# Nanobody design against a PaaX family regulator

The target was a PaaX family transcriptional regulator from Alicyclobacillus, possibly a single domain of it: MRPASLCFTIFGDNFRDLNVKVWVGSLIRYLGALGVTENAARVTFSRMVQQGLLEVFRNGQKSYYALSEQGKRRILDGVRRVYNWEEPRWDREWQVVVCNVSQLERETRERLRHELEWMGFGSLGRDLWVSPHKRYNALRQMLEEYGLTNRVHVFTALYEGPQFMQDVVHQAWDMEDVARRYDAFVVEFSSRHQMFHQKMVMGELTAEEAFVERTQLVHEFRKFLFIDPRLPTELLPPDWIGNEARQLFRRHHEFLSPLAERYFYEHLELLD

The starting binder was a 112-residue nanobody (VHH): EVQLVESGGGLVQAGGSLRLSCVASGITLKNNPMAWYRQPPGNERDWVATIYKSFPFYADSVKGRFTVSRDNAKNTLYLQMNSLEPEDTATYYCWDIPRAIWGQGTLVTVSS

Predicted complex (target, then binder):
């Protein structure tokens, strides 16, 4: 696991108020529990400051770190989203992106495809992408950044066939791959949930173990923010495995929280 | 002997308010990290709020409606619950973080 990514997970999962200044010793302890050496942690903090994600404050002999505004936004748009998967009801409209990609340089074409897929768009061919979600502001900003405003057309449209809507979904997204990834998560964490529950019953679950497990749980589940297009229920099969994965995430997270919180506060020092 | 005793639960109509208390004995609550959890019928315990020194923290589901505070003179932790919803129905527990001690719980029932 990358130390910077773990650092963001720790901030997002434990620091309910992101406007805090955290002692470096606390952060080193938390990363240390996850197998990150003190030296690797310090190098990581220095790089995150250089990247404008953290700010350093000194008080006597102690150094404290705070998230910058950029760092806070990354957490709010990223790891924090795992706790609130609320989606508006689908209005049955598609956002459609059209671009003649053969007229783009190879690097620009690959970047456009990557950005659209990251936004959750699915492809209906070389030049056509669709999404049930309205991503207009993010899409416009990306197109302006890459100088593509005059190369792309964006529509809001109703699908009228002639194929079934499920055929569109199957063509546009590899939902079988998404389902396999969710299934792997459910298999692994169902087993871990049972094991940790047994340890709790036996009085053998430590606060450190609960903190580590909860952090790993969040770290693994947040990866789905980047691969799951989060299609409306109407476009998903019955008993969608993503729903089971989310329920398991919530149950395991809530189960671990009392002891994980004990470990977190035991080692926490904030600057007032 | 350390004990935590919750009180103030009861039946309340939706939109109403309640104030829960957690009286501690055998420890001082000043600067002690404390939390409120709740357990809806047939479900796991959910985190509600934490107070760490002067820093209050809240679950998203209660933010803006609930306020955690403490009175050092009375050695008591409070949870002020406003704009209550039927989904807030649960047994509410006080949690002493350093000693890993639960209170006995106080039932809150919110009717529609």
């Amino acid at each position: 696991m990358r130390p910077a990514s773990l650092c963001f997970t720790i901030f997002g999962d434990n620091f309910r108020d992101l406007n805090v200044k955290v002692w470096v010793g606390s952060l080193i302890r938390y990363l240390g529990a996850l197998g990150v050496t003190e030296n690797a942690a310090r190098v990581t903090f220095s790089r995150m400051v250089q990247q404008g994600l953290l700010e350093v404050f000194r008080n006597g002999q102690k150094s404290y770190y705070a998230l910058s505004e950029q760092g806070k936004r990354r957490i709010l748009d990223g790891v924090r989203r795992v706790y609130n998967w609320e989606e508006p009801r689908w209005d049955r409209e598609w956002q459609v992106v059209v671009c003649n990609v053969s007229q783009l340089e190879r690097e620009t074409r690959e970047r456009l495809r990557h950005e659209l897929e990251w936004m959750g768009f699915g492809s209906l061919g070389r030049d056509l992408w669709v999404s049930p979600h309205k991503r207009y502001n993010a899409l416009r900003q990306m197109l302006e950044e890459y100088g593509l405003t005059n190369r792309v057309h964006v529509f809001t449209a109703l699908y009228e066939g002639p194929q079934f809507m499920q055929d569109v979904v199957h063509q546009a997204w590899d939902m079988e791959d998404v389902a396999r990834r969710y299934d792997a998560f459910v298999v692994e964490f169902s087993s871990r949930h049972q094991m940790f529950h047994q340890k709790m019953v036996m009085g053998e679950l430590t606060a450190e173990e609960a903190f580590v497990e909860r952090t790993q749980l969040v770290h693994e589940f947040r990866k789905f923010l980047f691969i799951d297009p989060r299609l409306p229920t109407e476009l998903l099969p019955p008993d969608w495995i993503g729903n089971e994965a989310r329920q398991l995430f919530r149950r395991h997270h809530e189960f671990l929280s009392p002891l994980a919180e004990r470990y977190f506060y035991e080692h926490l020092e904030l600057l007032d | 002997e350390v004990q935590l005793v919750e009180s103030g639960g009861g039946l309340v109509q939706a939109g109403g308010s309640l104030r829960l208390s957690c009286v501690a004995s055998g420890i001082t609550l000043k600067n002690n990290p404390m939390a409120w959890y709740r357990q809806p019928p047939g479900n796991e315990r959910d985190w509600v709020a934490t107070i760490y020194k002067s820093f209050p923290f809240y679950a998203d589901s209660v933010k803006g409606r609930f306020t955690v505070s403490r009175d050092n003179a009375k050695n008591t932790l409070y949870l002020q619950m406003n704009s209550l919803e039927p989904e807030d129905t649960a047994t509410y527990y006080c949690w002493d973080i350093p000693r890993a001690i639960w209170g006995q719980g106080t039932l809150v029932t919110v009717s529609s």

The site combined a helical stretch of the target (E254 to E266), the loop ending the chain (L268 to D272), and an earlier loop around R16, D17 and V20. Residues are numbered sequentially along each chain, without an antibody numbering scheme, and all mutations were in the nanobody. Every structure and outcome here reflects a computational prediction of the interface, and none was measured in a lab.

## T50K

T50, in CDR2 of the starting design, packed against target Y265. The model predicted that the current lead would remain the better binder. The mutant had no reliable docked structure, so any reason is an inference: a long, charged lysine may not fit where a small threonine met the aromatic ring.

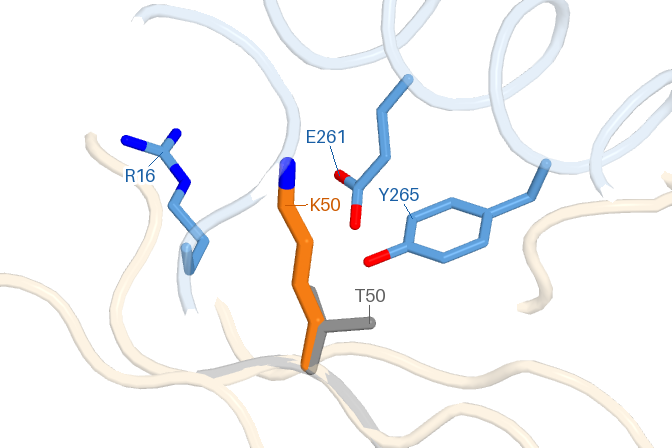
T50K overlaid on the earlier design's pose near R16, E261 and Y265, with the old side chain gray, the new one orange and target residues blue. Here and below, any dashes link polar atoms that lie close in one sampled model; some don't hold up in repeat predictions, and the text doesn't count them.

## Y52G

Y52, in CDR2, lay against target Y265, L268 and L270 and hydrogen-bonded to the L268 backbone. Glycine here was predicted to disfavor complex formation. The mutant could not be placed with confidence, plausibly because removing the side chain took away both the packing and the bond.

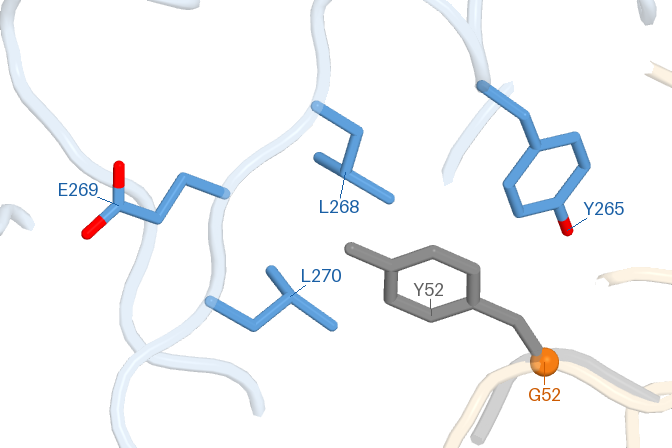
Y52G overlaid on the earlier design's pose, with target Y265, L268, E269 and L270.

## F55Y

F55, also in CDR2, rested on target L270 and D272. The F55Y mutant lost predicted affinity. Its position on the target was uncertain, leaving no contacts to explain the cost of one added hydroxyl.

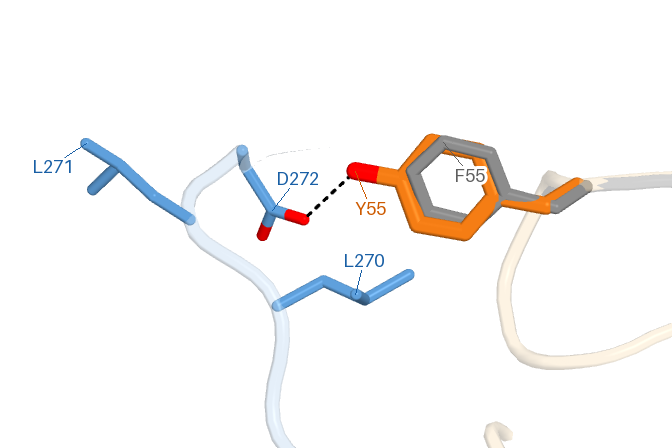
F55Y beside target L270, L271 and D272.

## P98M

P98, in CDR3, only grazed target R262. The P98M change greatly helped predicted binding, and the mutant became the current lead.

M98 packed on target R262 and E266, and its backbone hydrogen-bonded to R262. Methionine's flexible, nonpolar chain can lie along the hydrocarbon stems of charged residues, which probably explained the gain. That apparently outweighed losses elsewhere: the hydrogen bond from nanobody Y37 to target E261, and the packing of T50 on target Y265 and I97 on target R262.

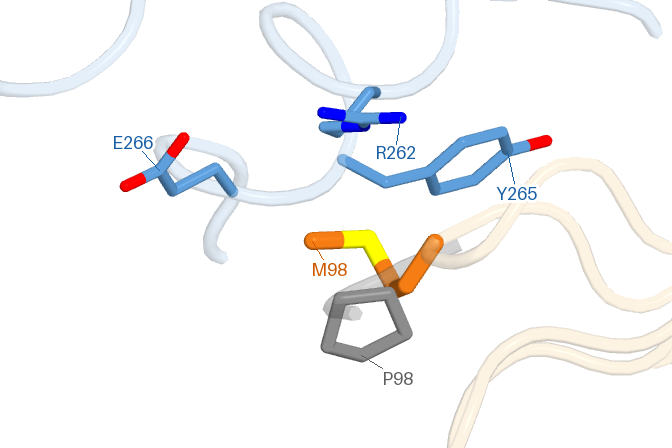
P98M beside target R262, Y265 and E266.

## M98Q

This mutation replaced the new methionine, which touched target R262 and E266, with a polar residue of similar length. The current lead was predicted to be by far the better binder.

Q98 kept the backbone hydrogen bond but lost both packing contacts, and the return of the nanobody's Y37 and T50 contacts did not compensate. This suggested that methionine's value lay in nonpolar packing more than in the backbone bond.

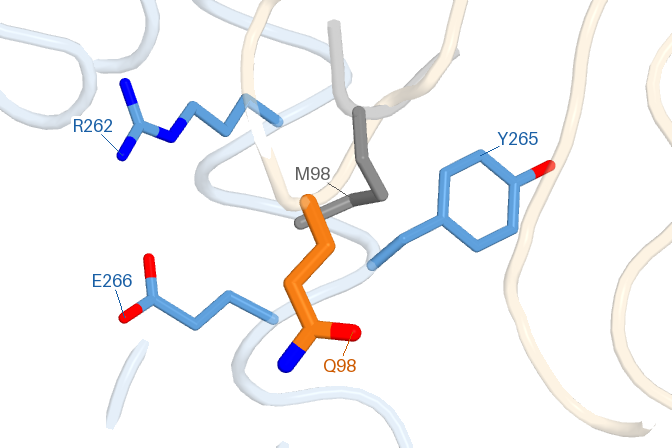
M98Q beside target R262, Y265 and E266.

## I97T

In the current lead, CDR3 residue I97 packed on target E261 and Y265. Threonine was predicted to disfavor complex formation strongly.

T97 touched target E261 and R262 but no longer Y265, and nanobody F57 lost its contact with target R16. Threonine is branched like isoleucine but shorter and more polar, so it probably could not provide the same nonpolar cover for the tyrosine ring.

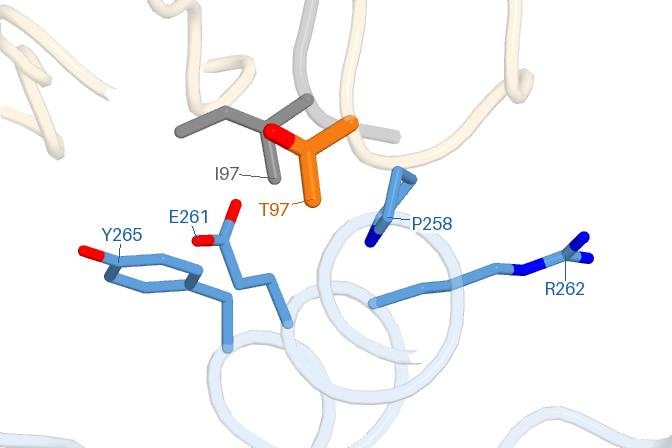
I97T beside target P258, E261, R262 and Y265.

## F55M

F55 now spanned target L270, L271 and D272. The F55M mutant lost affinity in the prediction.

M55 reached only L270, suggesting that a flexible chain covered the target's tail less well than a flat ring. The nanobody's Y37 and T50 contacts returned, but its D46 also came close to the like-charged target E254.

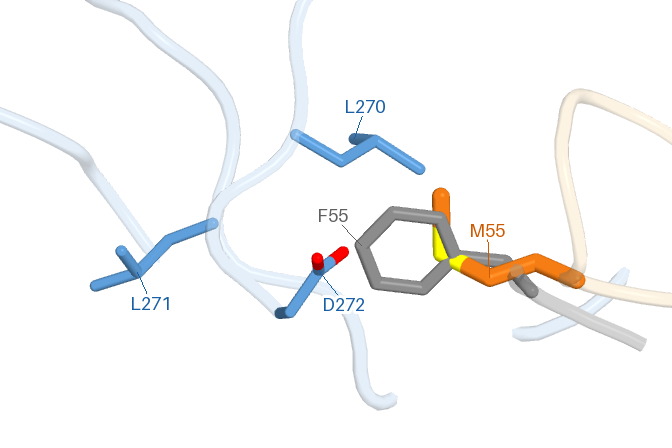
F55M beside target L270, L271 and D272.

## Y52Q

Y52 still packed on target Y265, L268 and L270 and bonded to the L268 backbone. The Y52Q change hurt predicted binding.

Q52 touched target Y265 and L268 and hydrogen-bonded to both backbones, but missed L270. Nanobody T50 regained target Y265, while F57 lost target R16. An extra hydrogen bond apparently could not replace the ring's broad nonpolar surface.

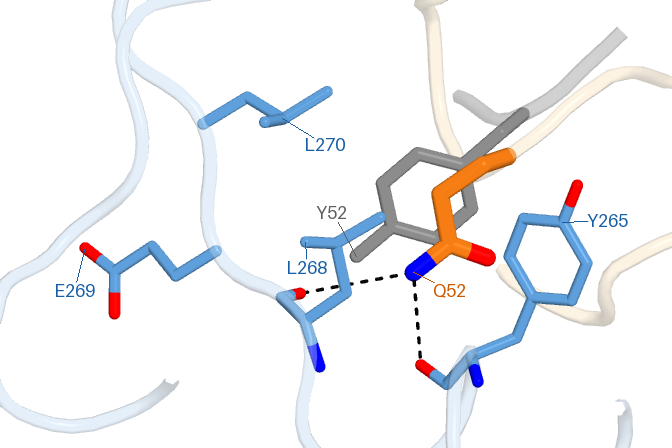
Y52Q beside target Y265, L268, E269 and L270.

## P33R

P33, in CDR1, sat against target Y265. Set against P33R, the current lead was expected to be much the better binder. No dependable complex emerged for the mutant. Arginine may have been too bulky and charged for this spot, or the loop may have needed proline's rigidity.

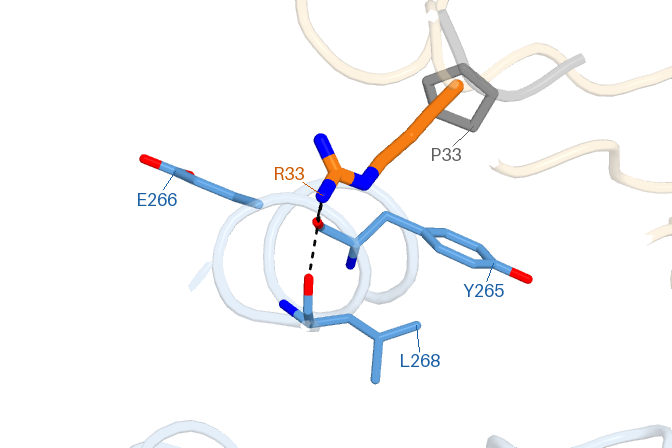
P33R beside target Y265, E266 and L268.

## F55Y on the P98M background

Tyrosine was tried again at F55, which in this lead contacted target L270, L271 and D272. It was predicted to weigh heavily against complex formation.

This time the contacts could be read. Y55 packed on target L270 and D272 and hydrogen-bonded to both the side chain and backbone of D272, but lost L271. As with F55M, the nanobody's Y37 and T50 contacts returned and its D46 approached target E254. The lost packing and possible repulsion may have outweighed the new bonds, though the contacts did not fully explain so large a drop.

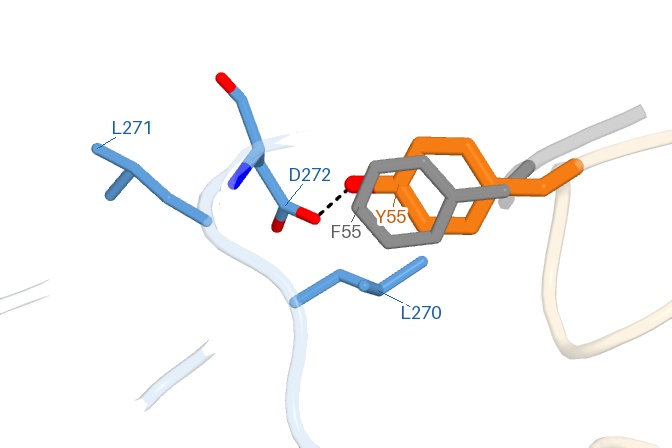
F55Y on the P98M background, beside target L270, L271 and D272.

## I97G

This mutation removed the I97 side chain that lay on target E261 and Y265. The mutant lost a great deal of predicted affinity. Its binding mode was unresolved, but together with I97T it suggested that the position needed nonpolar bulk. Glycine may also have loosened CDR3.

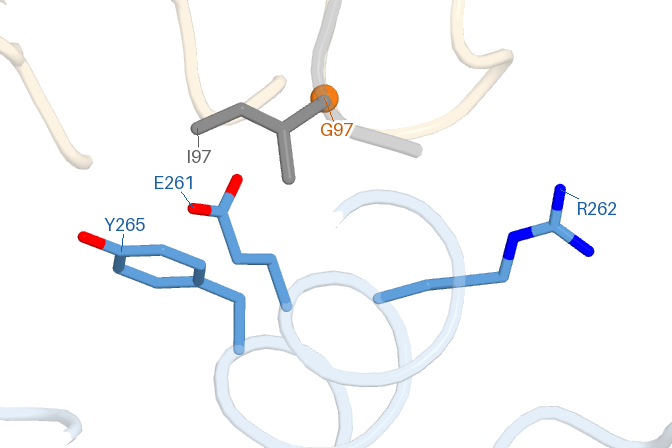
I97G overlaid on the earlier design's pose, with target E261, R262 and Y265.

## F57W

F57, in CDR2, packed on target R16 and D17. The F57W change helped modelled binding and was carried forward alongside P98M.

W57 kept both contacts and added target V20, Y265 and L270. The larger ring system probably helped by bridging the target's early loop and its C-terminal region.

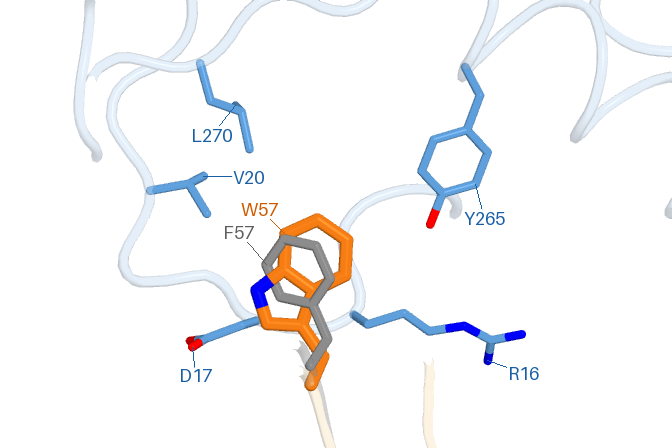
F57W beside target R16, D17, V20, Y265 and L270.

## Y52R

Arginine replaced Y52, which had kept its packing on target Y265, L268 and L270 and its bond to the L268 backbone. The current lead was predicted to outperform this mutant by a wide margin. No trustworthy arrangement was found, perhaps because a slender, charged side chain was a poor substitute for a ring among these largely nonpolar neighbors.

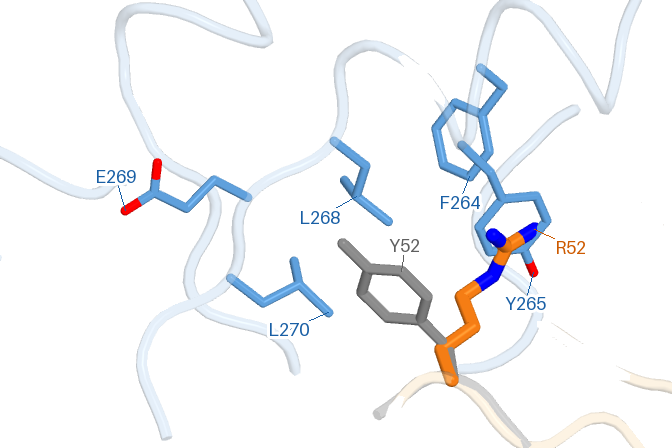
Y52R overlaid on the earlier design's pose, with target F264, Y265, L268, E269 and L270.

## A100L

A100, in CDR3, made only glancing contact with target P258 and R262. Leucine was predicted to favor complex formation, and the current lead became P98M/F57W/A100L.

L100 packed on target P258 and L259, likely covering a hydrophobic patch that alanine was too short to reach. Nanobody M98 gained contact with target Y265 and gave up its backbone hydrogen bond to R262, another sign that this bond was dispensable.

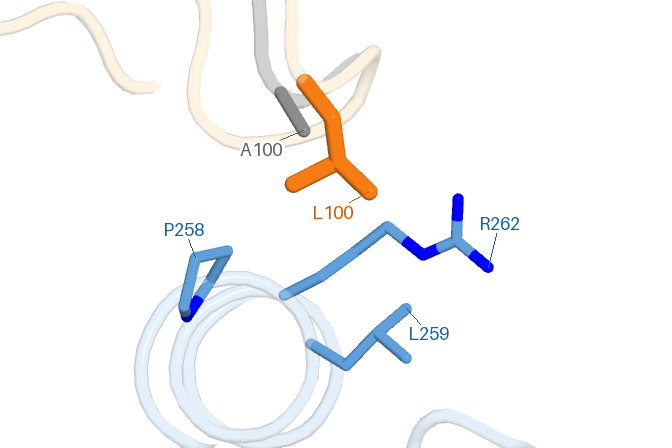
A100L beside target P258, L259 and R262.

## S54L

S54, in CDR2, hydrogen-bonded to the target's last residue, D272. The S54L mutant roughly kept its predicted affinity and was not adopted. L54 made no consistent contact with the target, so the serine's bond had probably contributed little.

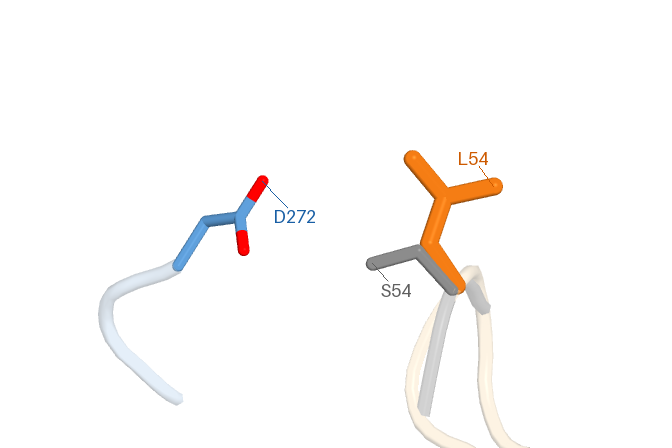
S54L beside target D272.

## Y52A

This mutation cut Y52 back to a methyl group, removing the ring that met target Y265, L268 and L270 and the hydroxyl that could bond to the L268 backbone. The change badly hurt predicted binding. The mutant could not be docked convincingly, consistent with the other substitutions here, none of which supplied an aromatic surface.

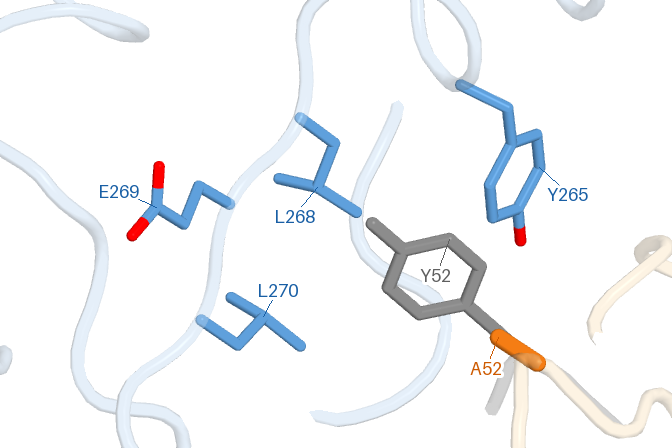
Y52A overlaid on the earlier design's pose, with target Y265, L268, E269 and L270.

## S54Q

Glutamine offered a longer polar side chain in place of S54, the hydrogen-bond partner of target D272. The current lead was predicted to remain the better binder.

Q54 still bonded to D272, and nanobody M98 regained its backbone bond to target R262, so the contacts did not account for the decline. With S54L, this suggested that a bond to D272 did not decide the outcome.

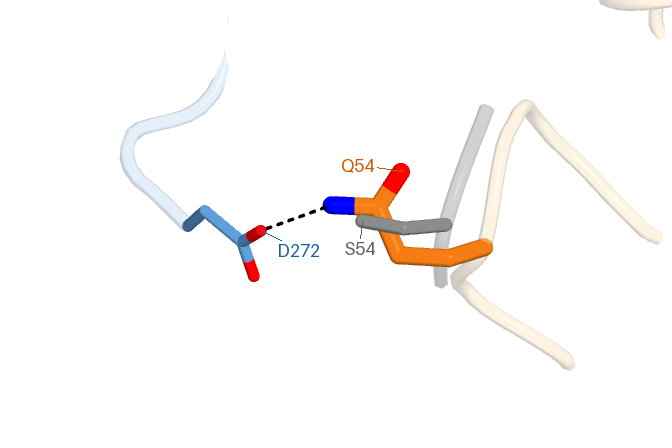
S54Q beside target D272.

## The resulting design

The best design was P98M/F57W/A100L, which had a confidently modelled interface and was predicted to bind far better than the starting nanobody: EVQLVESGGGLVQAGGSLRLSCVASGITLKNNPMAWYRQPPGNERDWVATIYKSFPWYADSVKGRFTVSRDNAKNTLYLQMNSLEPEDTATYYCWDIMRLIWGQGTLVTVSS

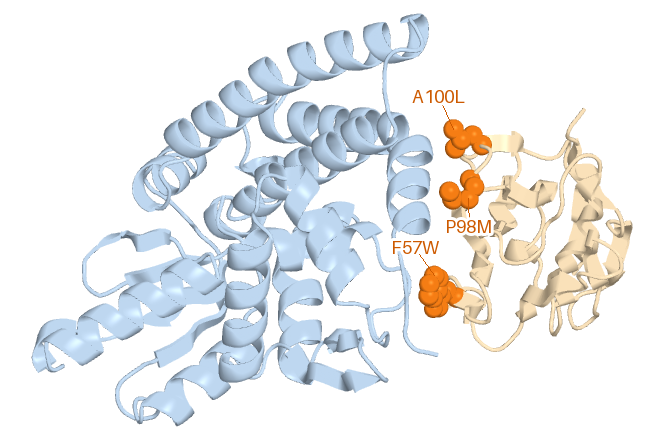
The final complex, with the target pale blue, the nanobody pale orange and the side chains that differ from the start as orange spheres.

## What this target wants from a binder

The predictions favored broad nonpolar packing, despite the site's many charges. Target Y265 was the hub, contacted by nanobody P33, Y52, W57, I97 and M98. In CDR2, the preferred residues were aromatic: tyrosine at 52 for target L268 and L270, phenylalanine at 55 for the tail, and tryptophan at 57 to reach across to R16 and D17. In CDR3 they were sizable and hydrophobic: isoleucine at 97, methionine at 98 along target R262 and E266, and leucine at 100 over target P258 and L259. Nanobody W47 and W95 also packed on target R16 and P258, respectively, but were never varied.

The predictions argued against shrinking nanobody positions 52 or 97, placing long, positively charged side chains at 33, 50 or 52, and trading packing for hydrogen bonds at 52 or 55. Polar replacements at 97 and 98 were also disfavored. Position 54 tolerated leucine, but neither substitution there improved on serine.